Side-chain changes in a minibinder against a Reichenbachiella response regulator

A helix-borne tyrosine is the landmark of this site on a response regulator from Reichenbachiella sp. ABR2-5. Beside it lie a patch of leucines and isoleucines, an arginine and a proline-containing loop. All structures and binding outcomes here are computed, and none comes from an experiment.

Target, possibly one domain of the protein: MRVLIVDDSVYSIALIGLIVKRKGHEVVGETKNGEEAAAMIKELKPDIVTLDNMLNDIDGTDVLAKLEGDFNPNQFIVISGSYEESVLAEYKKFGITRFLKKPFEPQELEEALEKAAGSLLTK

Starting 83-residue binder: QRDLFERLFLIVFRLAYRYDEGEEDRATERDIAEIFELFQRIRQGGGSKASASDIDRFLEILKRVDFEAYERARDLFEEARRQ

Here is the predicted structure of the unmutated complex.
């Protein structure tokens, strides 16, 4: 699977990247900025996107809004240090079902990657 | 080793996350960067190639900035050496 990592922490990007590569997936891009992330999703067409809820310029929900429905919700694993009910509700309106809370154990991301890959194969 | 990557990963992630959130005041940015670099070197050495000096330095920094994390990491390295 080709994975785009979207996170405003250089350490989170590197740590997520280690797990992605350990599971035999490819990191096709990394970014700290939400506007750049939206452009990269359109250009690189990754299979999976790990999406931080809070980014330097905009929120993760704004990234999804910029895609204007041209995405598969099953491609996304949303990652955040905290989850308020209102924030979760916004992601669920986009059809997002995969959420991880920072800091997470490697197994949590590994399982999320496996489930996402399985869902994409079934379209 | 079986759990070494996973346990060191979580130690490093928790420390870096607390620092990024402004919740870690015993560690400087240099401390976090050095811990992360040492973690990478130790991981790439695969236990058998990890230098004792890298492990010693990693533990030295942890002992100063997060004693509980230091104790966990120390025990993990001791366990790995016995295997």

Binder helix 1 runs along the site from target R22 to target S9, while helix 2 covers target Y11, A14, L15 and L18. Mutations always refer to the binder. Each variant is compared with the parent sequence, meaning the best design up to that point.

1. Computed for E6D+D20E: tighter binding to the target. In helix 1, binder D6 keeps the salt bridge to target R22, the packing on P106 and the hydrogen bond to Q107, but no longer sits close to the negative charge of target E110. Binder E20 retains the hydrogen bond to target S9. Reduced repulsion may explain the gain, although the two mutations are not separated. Both enter the parent sequence.

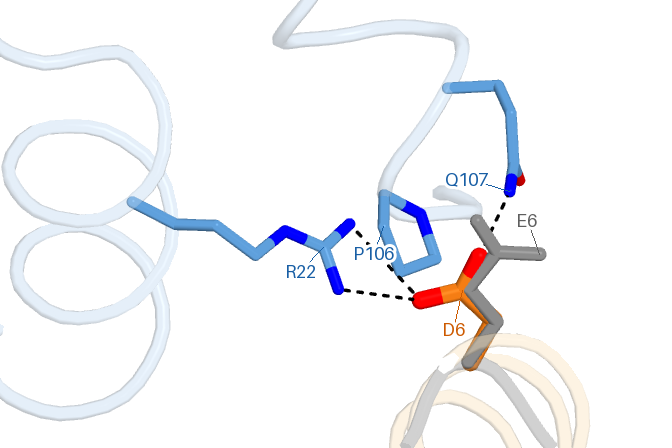
E6D beside target R22, P106 and Q107, with the old side chain in gray, the new one in orange and target residues in blue. Only one of the repeated predictions is pictured each time, with dashes for its possible hydrogen bonds; some don't hold up in repeat predictions, and the text doesn't count them.

2. The predicted effect of F13L+R43Y on binding is a large reduction. In the parent sequence, binder F13 in helix 1 reaches target L15, K102, P103 and F104, and binder R43 in helix 2 rests on target L18. The variant has no reliable placement on the target. Leucine may be too small to span helix and loop, but R43Y could also contribute.

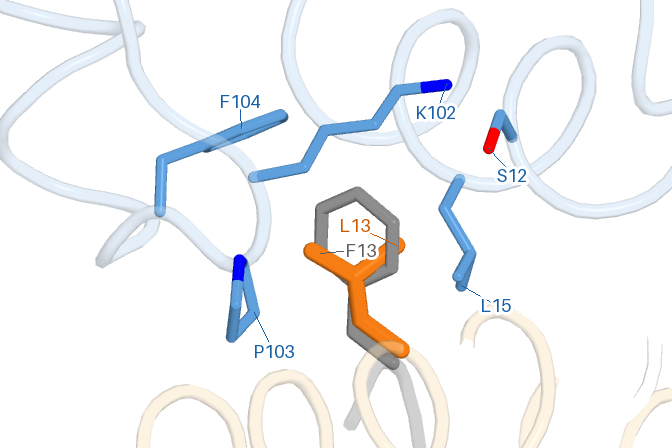
F13L with target S12, L15, K102, P103 and F104.

3. For L10D+Y17R, computed affinity is much lower than for the parent sequence. Binder L10 ordinarily lies against target P103 and E105, and binder Y17 against target G81 and K102. No dependable complex emerges after the change. Each mutation would bring a charge near a like one, aspartate by E105 and arginine by K102, so either could be responsible.

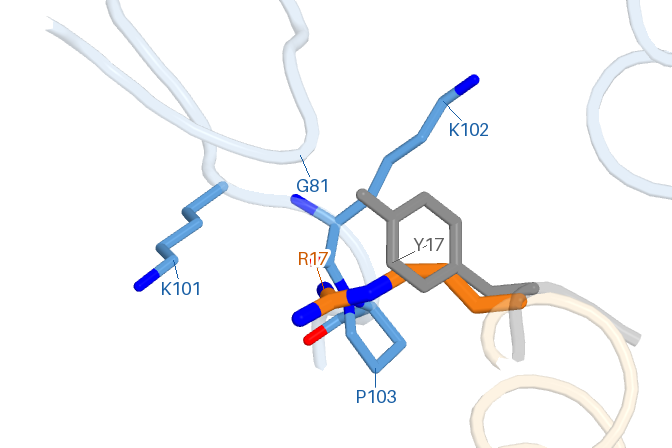
Y17R, with the variant laid onto the earlier design's pose, near target G81, K101, K102 and P103.

4. What F36N+F39N does to modelled binding is weaken it sharply. In helix 2, binder F36 covers target Y11, A14 and L15, whereas binder F39 only grazes target L15 and L18. With two small polar amides replacing these rings, the binder's position is uncertain. The loss of hydrophobic surface probably matters, at the interface or within the binder's own fold.

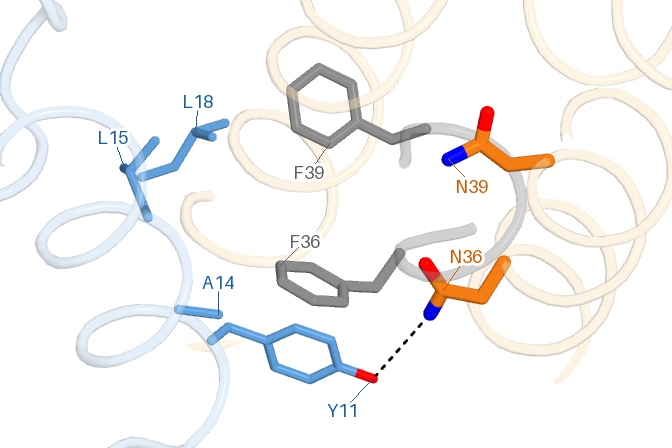
F36N+F39N with target Y11, A14, L15 and L18.

5. Computed for F9Y+E37R: stronger binding. Binder Y9 in helix 1 preserves the phenylalanine's packing on target L15, I19 and P106 and adds a hydrogen bond to the L15 backbone. Binder position 37 makes no lasting target contact with either side chain. The added hydroxyl is the likelier cause, though an indirect effect of the charge reversal remains possible. Both mutations are carried forward.

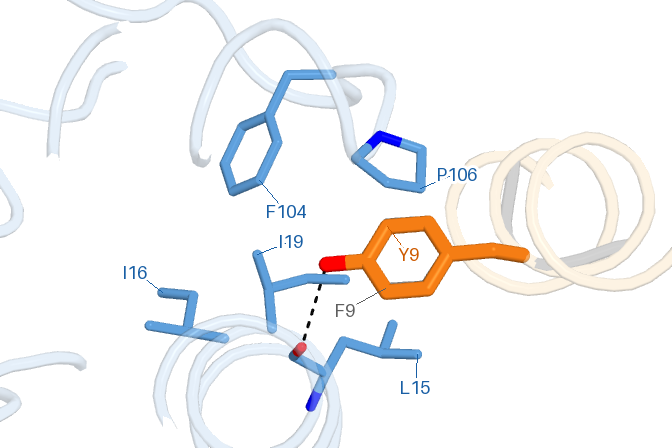
F9Y among target L15, I16, I19, F104 and P106.

6. The effect of F13L+E24V on predicted binding is a reduction. The binder adopts a different pose, in which its L13 touches target A14, L15 and L18 and has left the K102–F104 loop. Binder position 24, in a loop, has no persistent target contact before or after. As in variant 2, the larger ring seems needed to hold the original arrangement.

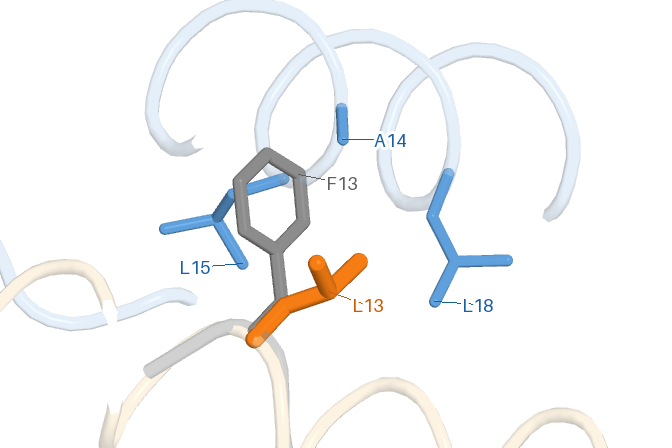
F13L, with the old binder laid onto the new pose, beside target A14, L15 and L18.

7. For L10F+A16L, predicted affinity is higher. Binder F10 keeps the leucine's contacts with target P103 and E105 and also reaches F104. Binder L16, further along helix 1, packs on target Y11 as alanine did, with more nonpolar surface to offer. Either enlargement could improve the fit, and their shares are unknown. Both join the parent sequence.

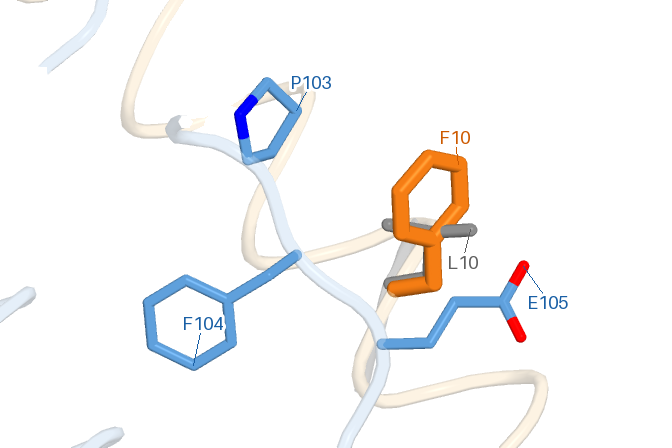
L10F against target P103, F104 and E105.

8. What L16F+E29P does to computed binding is reduce it. Binder F16 still meets target Y11 and adds L15, so the contacts alone do not explain the loss. The ring may crowd the site. Alternatively, proline may disturb binder helix 2, even though position 29 has no sustained contact with the target.

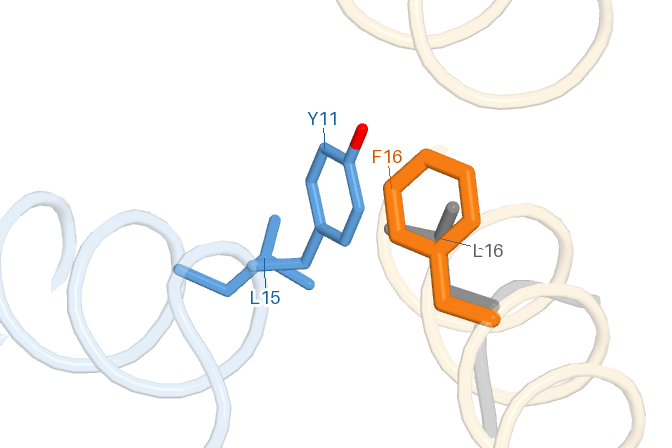
L16F next to target Y11 and L15.

9. Computed for R2E+F13L: much weaker binding. Binder R2, in the N-terminal loop, has no stable target contact to lose, whereas binder F13 links target L15 to the K102–F104 loop. The variant cannot be placed with confidence. F13L has now accompanied a loss with three different partner mutations, which points to the leucine as the common cause.

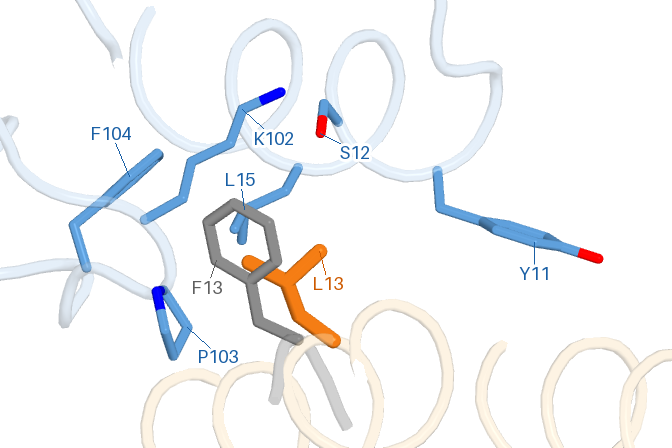
F13L with target Y11, S12, L15, K102, P103 and F104.

10. The modelled effect of Y17R+E68G on binding is a reduction. Binder R17 still lies on target K102 and P103, but gives up the tyrosine's contact with G81 and sets a positive charge near K102. Repulsion and lost packing are plausible causes. Binder position 68 does not engage the target, although glycine could loosen helix 4.

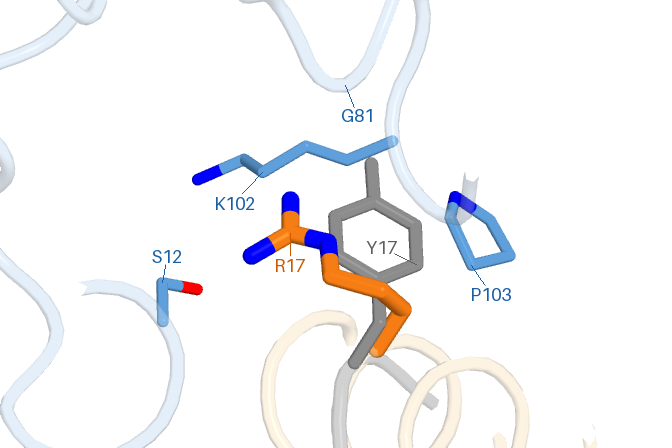
Y17R near target S12, G81, K102 and P103.

11. For R2Y+F13Y, modelled affinity is lower, and the pose shifts. Binder Y13 keeps target L15 and P103, gains Y11 and a hydrogen bond to S12, and loses K102 and F104. Binder Y2, unlike the arginine, packs on target I19, R22 and E110 and hydrogen-bonds to E110, while binder D3 forms a salt bridge with target R22. Binder D6 leaves target P106, and binder Y9 trades target I19 for A14 and moves its backbone hydrogen bond from L15 to Y11. The new contacts apparently fail to repay the displaced ones, and either tyrosine could drive the shift.

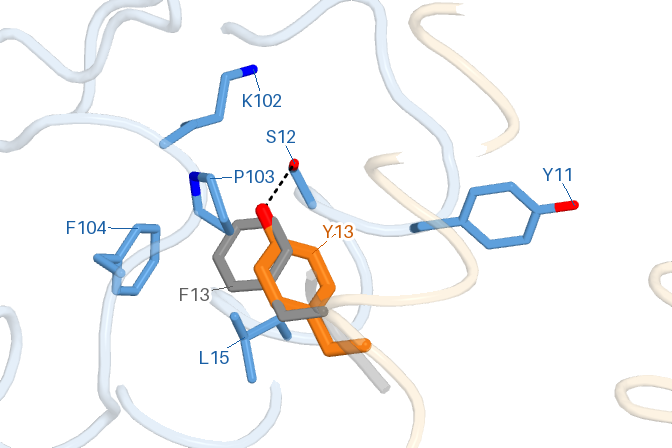
F13Y with target Y11, S12, L15, K102, P103 and F104.

12. What L16Q+R72E does to predicted binding is weaken it. Binder Q16 stays on target Y11 and gains a hydrogen bond to S12. A polar amide may suit this aromatic neighbour less well than leucine does, even with the extra bond. Binder position 72 in helix 4 makes no regular target contact, but its charge reversal could act indirectly.

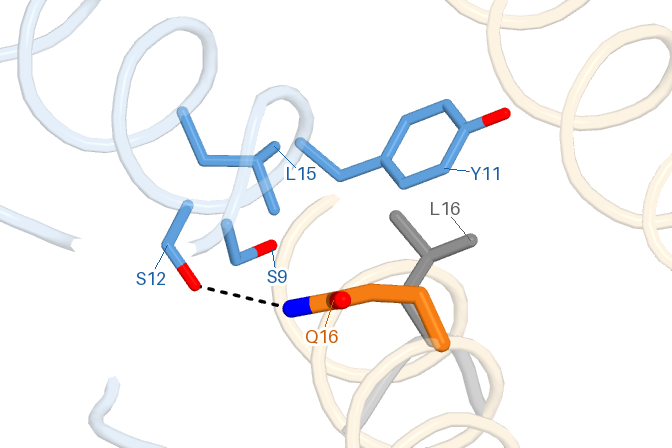
L16Q beside target S9, Y11, S12 and L15.

13. Computed for Y17R+E29D: far weaker binding. Binder R17 again loses target G81 and sits close to the like charge of K102, while binder Y9 picks up target F104. Binder position 29 remains without a lasting target contact. The recurring loss implicates the arginine, but the contacts do not show why it is larger than in variant 10.

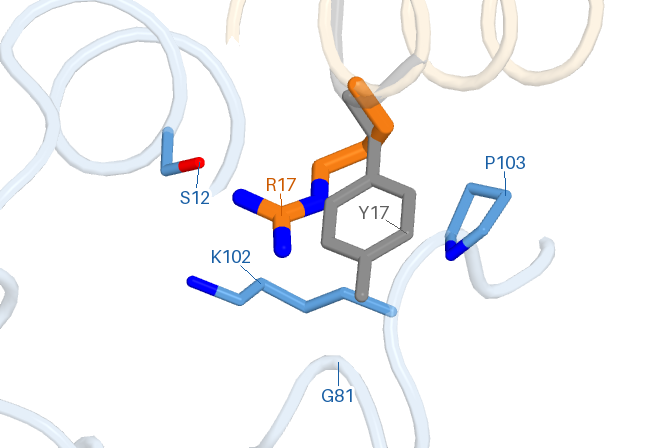
Y17R with target S12, G81, K102 and P103.

14. The predicted effect of F39A+Q40V on binding is a steep reduction. In helix 2, binder F39 brushes target L15 and L18, and binder Q40 brushes L18. Neither replacement keeps a consistent contact. Such marginal contacts hardly account for the size of the loss, so F39 may instead support the binder's helical packing.

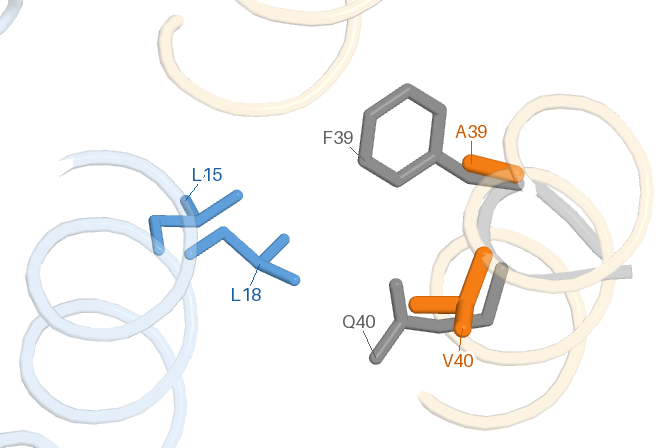
F39A+Q40V near target L15 and L18.

15. For F10H+F13G, computed affinity is far lower. Binder H10 keeps target P103 and E105 and hydrogen-bonds to E105, but loses F104. Binder G13 has only a faint touch on target L15 and P103. Binder Y9 gains target F104, and binder Y17 gains a hydrogen bond to the target G81 backbone. These additions probably cannot replace the missing aromatic packing, and glycine may also destabilize helix 1.

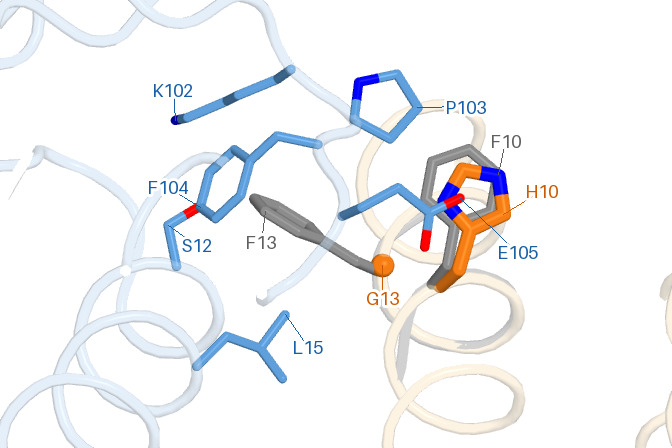
F10H+F13G with target S12, L15, K102, P103, F104 and E105.

16. What F36A+F39Y does to modelled binding is reduce it greatly. Alanine removes the binder ring that covers target Y11, A14 and L15, and tyrosine adds a hydroxyl at the fringe near target L15 and L18. No trustworthy pose results. Together with variant 4, this suggests a need for hydrophobic bulk at binder position 36, though position 39 changes in both.

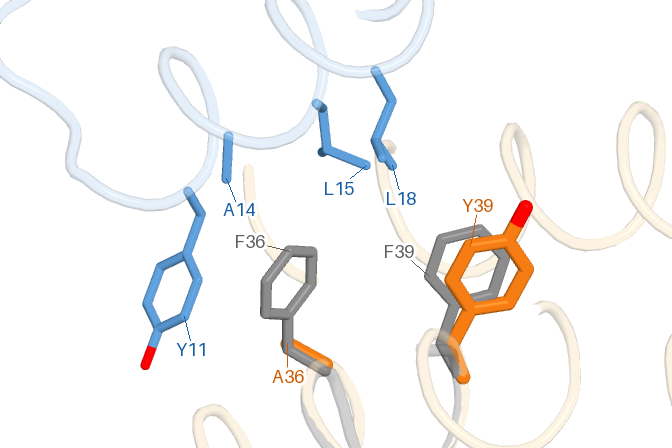
F36A+F39Y, with the variant laid onto the earlier design's pose, near target Y11, A14, L15 and L18.

The best design overall is variant 7, which carries E6D+F9Y+L10F+A16L+D20E+E37R. It is predicted to bind far better than the starting design, through a confidently modelled interface.

Final sequence: QRDLFDRLYFIVFRLLYRYEEGEEDRATERDIAEIFRLFQRIRQGGGSKASASDIDRFLEILKRVDFEAYERARDLFEEARRQ

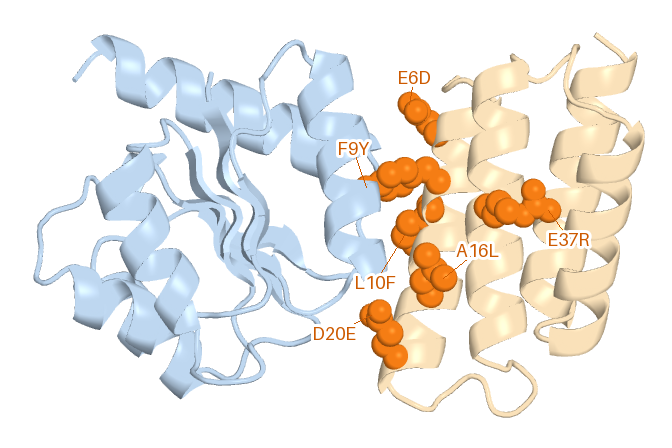
The whole final complex, with the target in pale blue, the binder in pale orange and side chains that differ from the start as orange spheres.

The predictions favor a binder that lays a row of aromatic side chains from helix 1 across target L15 and the K102–P106 stretch. Phenylalanine at binder position 13 spans the two. Tyrosine at 9 packs on target I19 and hydrogen-bonds to the L15 backbone, phenylalanine at 10 reaches target F104, and tyrosine at 17 covers target G81 and K102, with binder R14 also resting on target P103.

Around target Y11, the favored binder side chains are nonpolar: L16, I32 and F36, with F39 retained nearby. Acids suit the ends of the site, a short aspartate at binder position 6 pairing with target R22 while avoiding E110, and glutamate at 20 bonding to target S9.

Because mutations come in pairs, these individual preferences are inferences. The predictions disfavor shrinking or hydroxylating binder F13, placing arginine beside target K102, replacing binder L16 with a ring or an amide, and stripping the aromatic residues from helix 2. New hydrogen bonds appear useful when the existing hydrophobic packing is preserved, and a poor exchange for it otherwise.